The target was a YdhG-like domain-containing protein from Actinomycetota, or possibly one domain of it: MQAYIAAMPDWKSGVGRRLDALIERTVPGVRKAVKWNSPLYGGEGEGWFLGIHCFKRYVKLAFFRGTSLDPMPPGESRSNDTRYFHIHEGDDLDERQLADWVRQASQLPGERM

The starting binder was a nanobody (VHH) of 124 residues: QVQLVESGGGLVQAGGSLRLSCAASGRTFSIEIMGWFRQAPGKEREFVAAIDWDDGSTYYADSVKGRFTISRDNAKNTVYLQMNSLKPEDTAVYYCAANEDFLGFFRVNGILYWGQGTQVTVSS

The predicted pose of the binder on its target:
Amino acid sequence: MQAYIAAMPDWKSGVGRRLDALIERTVPGVRKAVKWNSPLYGGEGEGWFLGIHCFKRYVKLAFFRGTSLDPMPPGESRSNDTRYFHIHEGDDLDERQLADWVRQASQLPGERM
Amino acid sequence: QVQLVESGGGLVQAGGSLRLSCAASGRTFSIEIMGWFRQAPGKEREFVAAIDWDDGSTYYADSVKGRFTISRDNAKNTVYLQMNSLKPEDTAVYYCAANEDFLGFFRVNGILYWGQGTQVTVSS
Repeated sequence: MQAYIAAMPDWKSGVGRRLDALIERTVPGVRKAVKWNSPLYGGEGEGWFLGIHCFKRYVKLAFFRGTSLDPMPPGESRSNDTRYFHIHEGDDLDERQLADWVRQASQLPGERM
Repeated sequence: QVQLVESGGGLVQAGGSLRLSCAASGRTFSIEIMGWFRQAPGKEREFVAAIDWDDGSTYYADSVKGRFTISRDNAKNTVYLQMNSLKPEDTAVYYCAANEDFLGFFRVNGILYWGQGTQVTVSS
């Protein structure tokens, strides 16, 4: 995880560090893995509640149980429950909202991958 | 909607090569990943290879690393699978797959779009 975040290109490494720290303090003992060039975060048991994938112009957060979050993350999916949040360079991160989504998502059944 | 059309399957001798193609049509702008799965008789469908549509990063199953190469032609919305050093164990129906969500491609039952499949048969 930490080696991946450090290697994230340009401004994305800084976003990755902020997100990892936020997730870790919100969910003590959170499970972490990097699969398919993507950070994955999981609660207790098997499965993941959050994935992060870097694109050229943005960082995409995937909340696999996103329809069960309040408020619902704005990025819609054609898959049933996933919702997304996009972070662009220079965005002001609403860390309170992000932490609330992480807390809620960590309490839901994980997505097997 | 996205439609996927595979081509290039067939019969080949062990040690030979085949190149599969999969052309995507429809609302292809939103596709984040394309790739290939395969299913041998009596076995579960398994991942073979994928390509990130944004940066071109490639992913391979261990069983095909070094023998198979996935590539793309963005102008044609087409993905290719070059299969070299083919073995009888590679005999399967090969399915093109695409997803609007990169991580959804790797979820259990997460694929949104499947092709019809193309048969690859490798004779000993």

Numbering is sequential along each chain and follows no antibody scheme. The target site combined strand residues, including Leu40, His53, Lys60 and Tyr84, with loops bearing Trp36, Phe55, Lys56, Phe64, Arg78 and Met113. The nanobody met this mixture of nonpolar and basic side chains mainly through its CDR2 and CDR3 loops. All structures and outcomes were computed, not measured, with each predicted complex judged at its interface.

The first variant changed Glu100 to Asp and Val108 to Thr in CDR3, and was predicted to be neutral. The shorter aspartate lost the salt bridge to target Arg78, while position 108 stayed at the margin of target Glu111 and Arg112. The salt bridge thus seemed dispensable here, and the starting design remained the current lead.

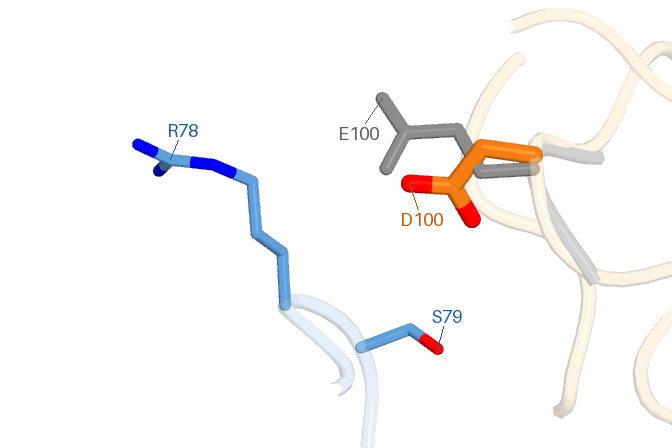
Glu100 to Asp beside target Arg78 and Ser79, with the old side chain gray, the new one orange and target residues blue. The close-ups each come from a single predicted structure, whose polar contacts are dashed; the text counts only contacts that most of the models share.

Changing Arg107 to Val and Leu112 to Asn in CDR3 gave a variant that ranked higher. Valine kept arginine's packing against target Phe64, Glu111 and Met113. It gave up a salt bridge to target Glu111 and a hydrogen bond to Thr82, but also removed a positive charge near target Arg65. Binder Asn112 added a hydrogen bond to target Ser79. Either reduced repulsion or the new bond could explain the gain, and both mutations were carried forward.

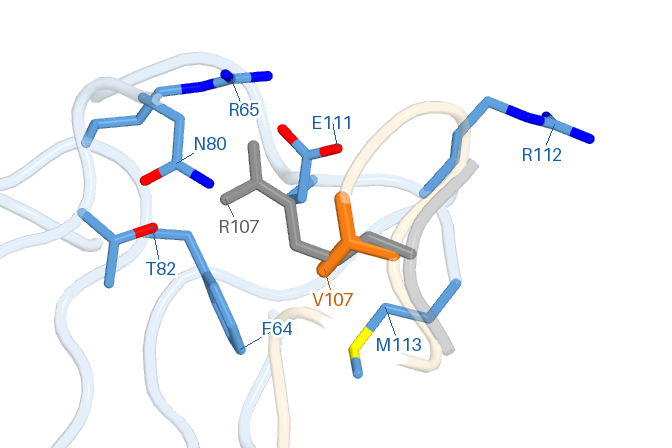
Arg107 to Val among target Phe64, Arg65, Glu111 and Met113.

A variant combining Asp52 to Gly and Asp55 to Thr in CDR2 with Phe102 to Gly and Val108 to Ile in CDR3 ranked far lower. It could not be placed reliably on the target. Binder Phe102 had rested against target Trp36 and His53, and binder Asp52 had hydrogen-bonded to that histidine. The glycines removed both side chains and may have loosened the loops, although no single cause was isolated.

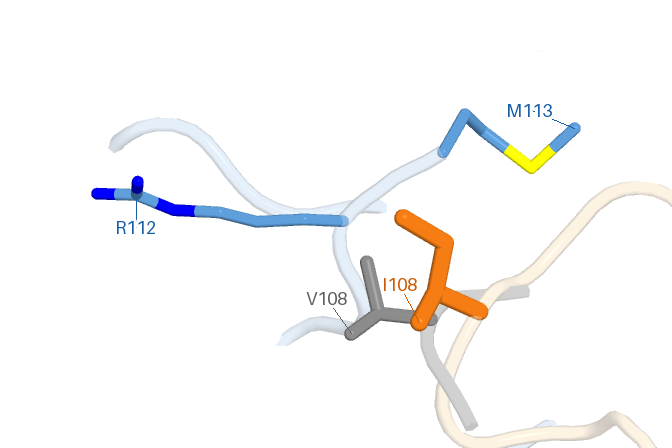
Val108 to Ile beside target Arg112 and Met113.

Trp53 to Leu and Ser57 to Gln in CDR2, together with Phe102 to Trp and Ile111 to Gln in CDR3, were predicted to be beneficial. Trp102 lay against target Trp36, His53 and Phe55 and hydrogen-bonded to the Trp36 backbone; unlike phenylalanine, tryptophan has a ring NH to donate. Gln57 reached target His53 with a hydrogen bond and Gln111 met target Ser79, while position 53 made no steady contact before or after. Elsewhere, binder Thr58 gained a backbone hydrogen bond to target Asn37. These gains apparently outweighed losses that included the salt bridge from binder Glu32 to target Lys60, and all four mutations entered the current lead.

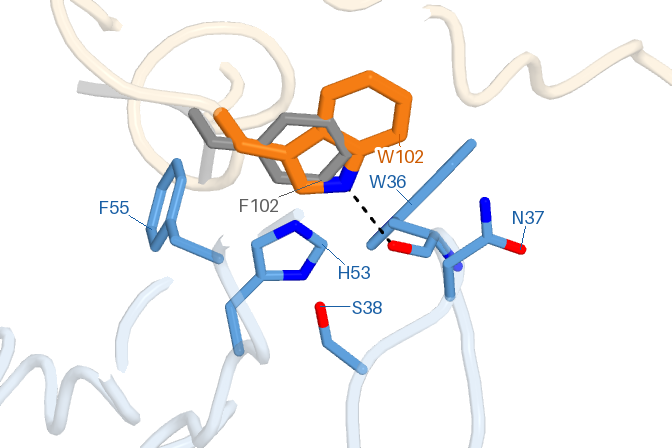
Phe102 to Trp with target Trp36, His53 and Phe55.

Phe29 to Asp in CDR1, paired with Glu100 to Asp in CDR3, was expected to hurt greatly. Asp100 drew back from target Arg78, and binder Trp102 lost its packing against target Trp36. Position 29 had no steady target contact in either form. Since Asp100 had been tolerated earlier, the charge at 29 may have disturbed the nanobody's own loop packing, though the background had also changed.

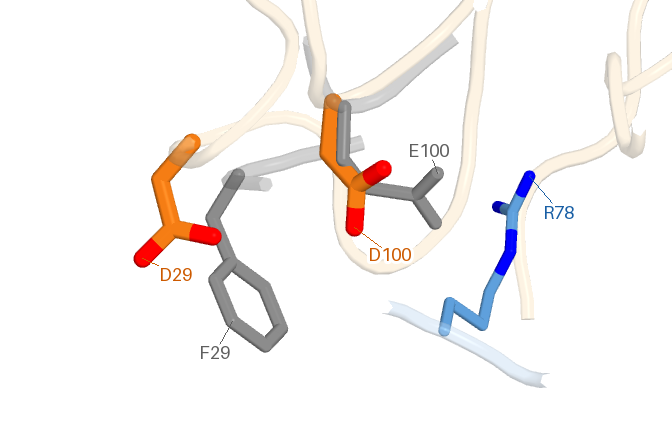
Glu100 to Asp and Phe29 to Asp, with target Arg78.

The next variant carried Glu32 to Lys in CDR1, Thr58 to Val in CDR2, and Phe106 to Val and Tyr113 to Phe in CDR3. It underperformed severely in silico, yielding no dependable model of the complex. Plausibly, valine was too small to replace Phe106 against target Trp36, or Lys32 was repelled by target Lys60.

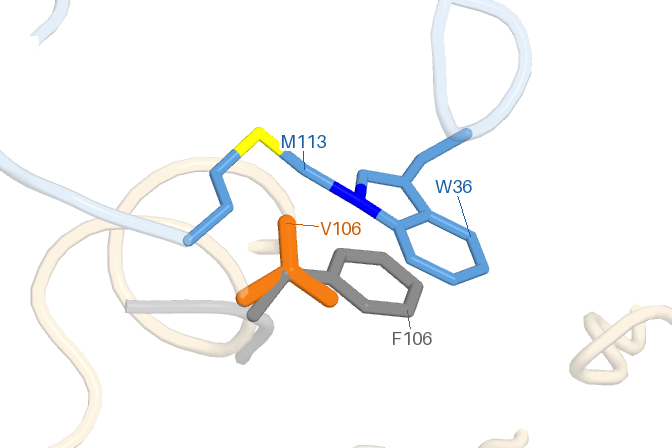
Phe106 to Val near target Trp36 and Met113.

Asp55 to Ser and Tyr59 to Phe in CDR2, with Glu100 to Lys and Leu103 to Ala in CDR3, were predicted to be strongly deleterious. The nanobody shifted, moving position 59 from target Trp36 to Phe55 and position 100 from target Arg78 to Ser79. Leu103 had spanned target Ser38, Gly51, Phe64 and Met113, of which alanine retained only Phe64. Lost nonpolar bulk and a reversed charge beside an arginine were both likely contributors.

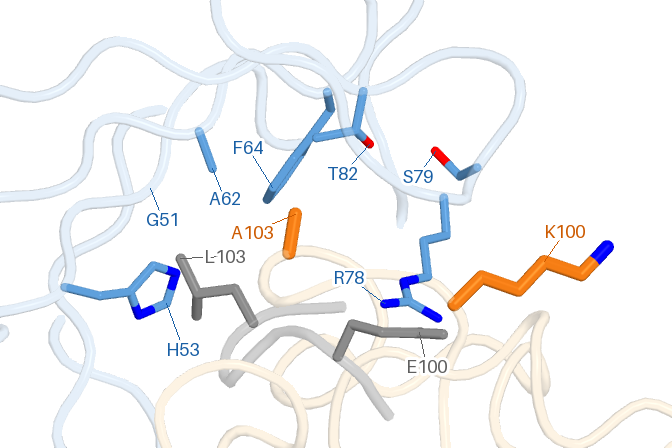
Leu103 to Ala and Glu100 to Lys, with target Gly51, Phe64, Arg78 and Ser79.

With Asp101 to Gln and Tyr113 to Arg in CDR3, the design ranked far lower, and its position on the target became uncertain. Asp101 had formed a salt bridge with target Lys60 and leaned against target Tyr84, whereas binder Tyr113 had no steady contact. Loss of the negative charge was the simplest explanation, but the added arginine could not be excluded.

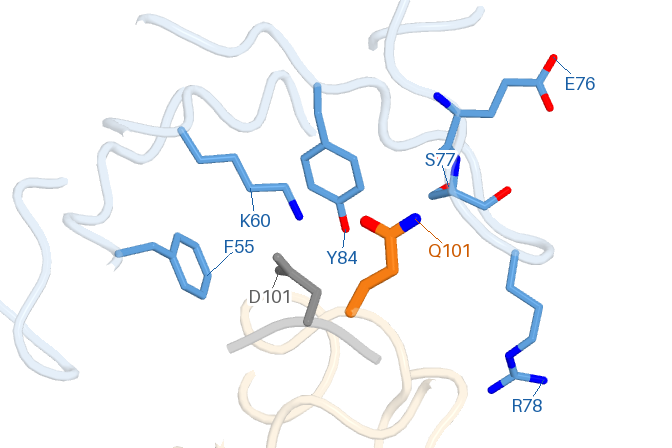
Asp101 to Gln, laid onto the earlier design's pose, with target Lys60, Arg78 and Tyr84.

Gln57 to Met in CDR2 was then combined with Phe106 to Lys, Asn112 to Lys and Tyr113 to Phe in CDR3, a set expected to hurt badly. No trustworthy arrangement of the two proteins emerged. Methionine lacked the amide suited to bonding with target His53, and Lys106 put a charge where an aromatic ring had met target Trp36. Either change could have contributed.

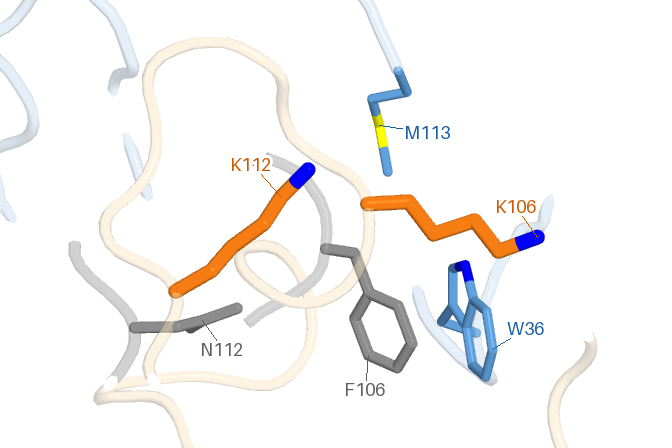
Phe106 to Lys and Asn112 to Lys, with target Trp36 and Met113.

Thr58 to Val in CDR2 and Phe106 to Leu in CDR3 together ranked far lower, again without a credible binding mode. Thr58 had bonded to target Asn37 through its backbone, which valine could in principle also do. Suspicion therefore fell more on position 106, where even a nonpolar leucine might not substitute for a flat ring against target Trp36. The two effects were not separated, however.

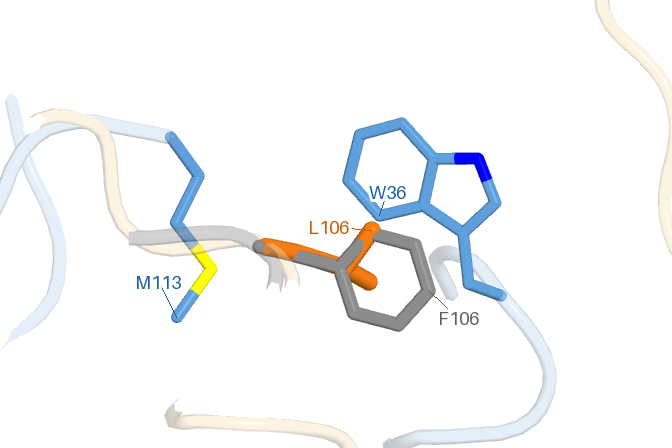
Phe106 to Leu beside target Trp36 and Met113.

A variant with Ile33 to Val in CDR1 and Asp52 to Leu in CDR2 outperformed the current lead in silico. Asp52 had already lost its hydrogen bond to target His53 and only grazed target Phe55. Leucine settled against that phenyl ring, a natural partner for a hydrocarbon side chain. Binder Glu32 recovered its salt bridge to target Lys60, and binder Asp54 regained contact with target Phe55 and a hydrogen bond to the Lys56 backbone. Position 33 made no steady target contact, so any contribution from it was presumably indirect. Both mutations were kept.

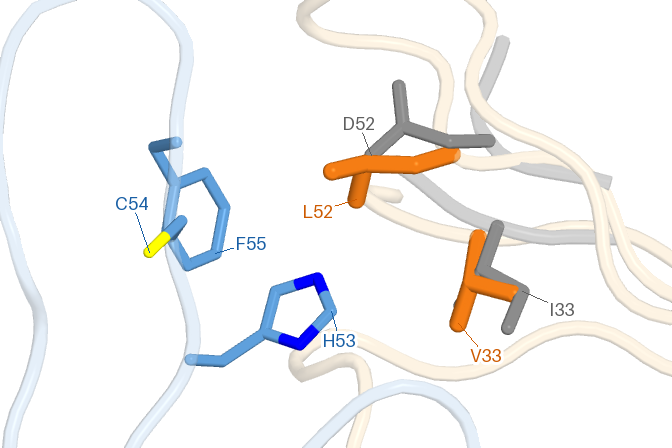
Asp52 to Leu and Ile33 to Val, with target His53, Cys54 and Phe55.

Asp55 to His in CDR2 and Asp101 to Glu in CDR3 were predicted to be deleterious. His55 touched target Phe55 as well as Lys56. The longer Glu101 exchanged the salt bridge to target Lys60 for hydrogen bonds to target Ser77, Tyr84 and the Arg78 backbone, and binder Leu103 lost contact with target Ser38 and Leu40. The placement of the charge may therefore have mattered more than the added bonds.

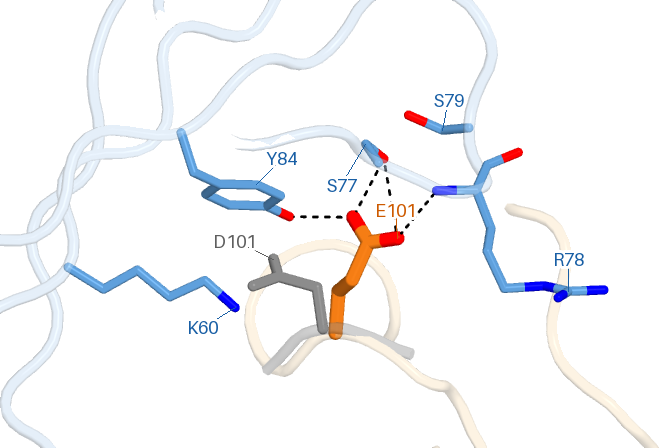
Asp101 to Glu among target Lys60, Ser77, Arg78 and Tyr84.

Mutating Phe29 to Trp in CDR1 and Phe106 to Trp in CDR3 was expected to hurt. Trp106 still lay against target Trp36, and Trp29 merely brushed target Arg78, while binder Asp54 lost its hold on target Phe55 and the Lys56 backbone. The contacts of the mutated residues did not themselves explain the decline.

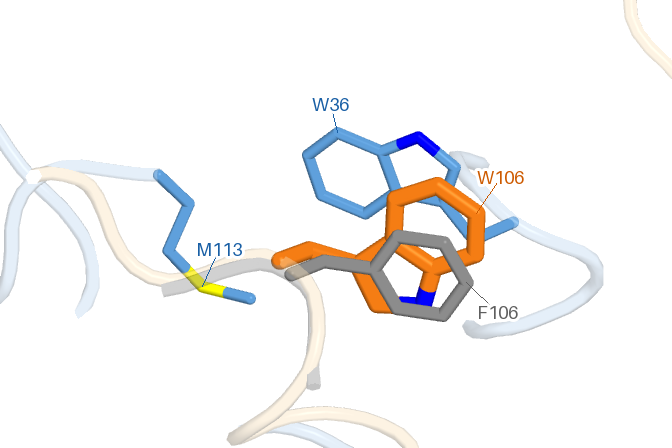
Phe106 to Trp next to target Trp36 and Met113.

Four reversions, Leu52 to Asp and Gln57 to Ser in CDR2 with Val107 to Arg and Gln111 to Ile in CDR3, ranked lower. Asp52 recovered its hydrogen bond to target His53, and Arg107 its salt bridge to target Glu111, though again close to target Arg65. Position 52 lost target Phe55, position 57 its bonds to target His53 and the Cys54 backbone, and position 111 target Ser79. This supported the four earlier mutations as a group.

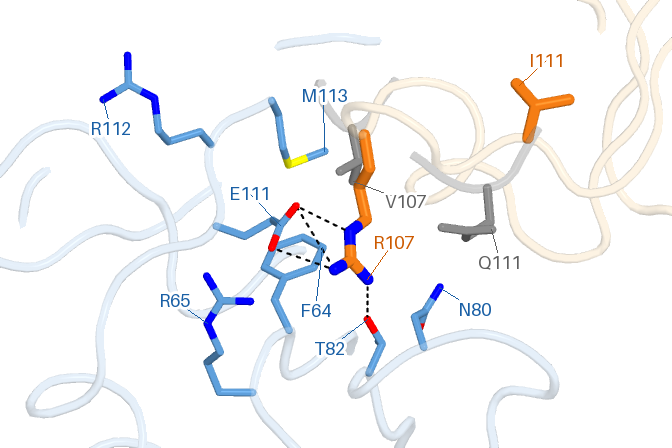
Val107 to Arg and Gln111 to Ile, with target Phe64, Arg65, Glu111 and Met113.

Thr58 to Ser in CDR2 and Val108 to Ile in CDR3 left the ranking essentially unchanged, and neither was adopted. Ser58 lost the backbone hydrogen bond to target Asn37. Ile108 preserved both the main-chain hydrogen bond with target Arg112 and the packing against target Arg112 and Met113. This suggested that Ile108 had not caused the steep decline of the earlier glycine-containing variant.

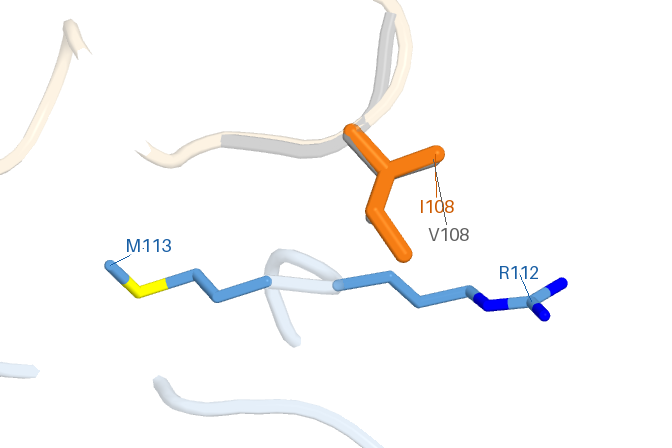
Val108 to Ile alongside target Arg112 and Met113.

Asp54 to Lys and Asp55 to Arg in CDR2 underperformed by a wide margin in silico. Both aspartates had lain against target Lys56, so reversing their charges probably introduced repulsion. Arg55 found the backbone of target Cys54, but Lys54 made no steady contact, and binder Glu32, Leu52 and Gln57 lost their interactions with target Lys60, Phe55 and His53, respectively.

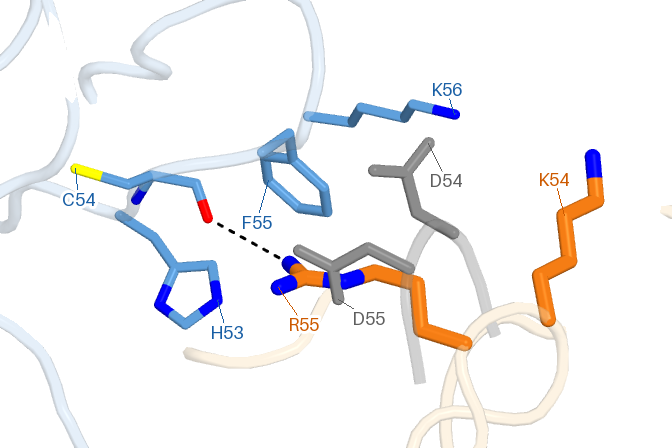
Asp54 to Lys and Asp55 to Arg, with target His53, Cys54, Phe55 and Lys56.

The best design overall was thus the lead established by Ile33 to Val and Asp52 to Leu, which also carried Trp53 to Leu, Ser57 to Gln, Phe102 to Trp, Arg107 to Val, Ile111 to Gln and Leu112 to Asn. It ranked far above the start, and its interface was predicted with confidence.

Its sequence was: QVQLVESGGGLVQAGGSLRLSCAASGRTFSIEVMGWFRQAPGKEREFVAAILLDDGQTYYADSVKGRFTISRDNAKNTVYLQMNSLKPEDTAVYYCAANEDWLGFFVVNGQNYWGQGTQVTVSS

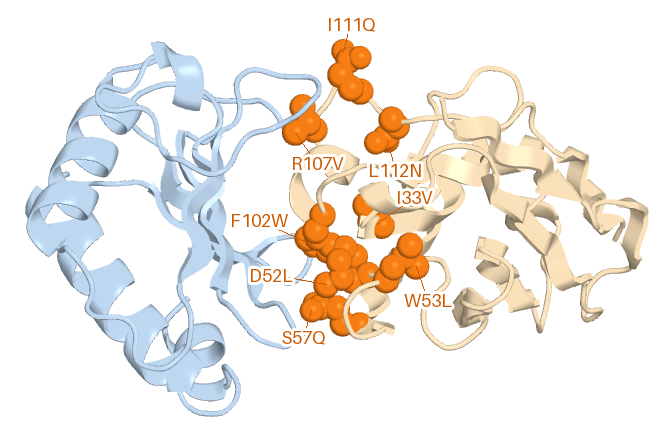
The whole final complex, with the target pale blue, the binder pale orange and side chains that differ from the start shown as orange spheres.

For this target, the predictions favored a largely nonpolar CDR3 core: Trp102 against target His53 and bonded to the Trp36 backbone, Leu103 across target Leu40, Phe64 and Met113, and Phe106 against target Trp36. Valine suited binder position 107, and either valine or isoleucine suited 108. In CDR2, they favored leucine at 52 against target Phe55 and a long hydrogen-bonding glutamine at 57. Acidic binder residues completed the interface, with Glu32 and Asp101 facing target Lys60, and Asp54 and Asp55 beside target Lys56. The predictions disfavored positive charges near the target's basic residues, small side chains at binder positions 102 and 103, and every tested replacement of binder Asp101 or Phe106, even conservative ones. Because the mutations were always made in groups, each of these preferences remained an inference.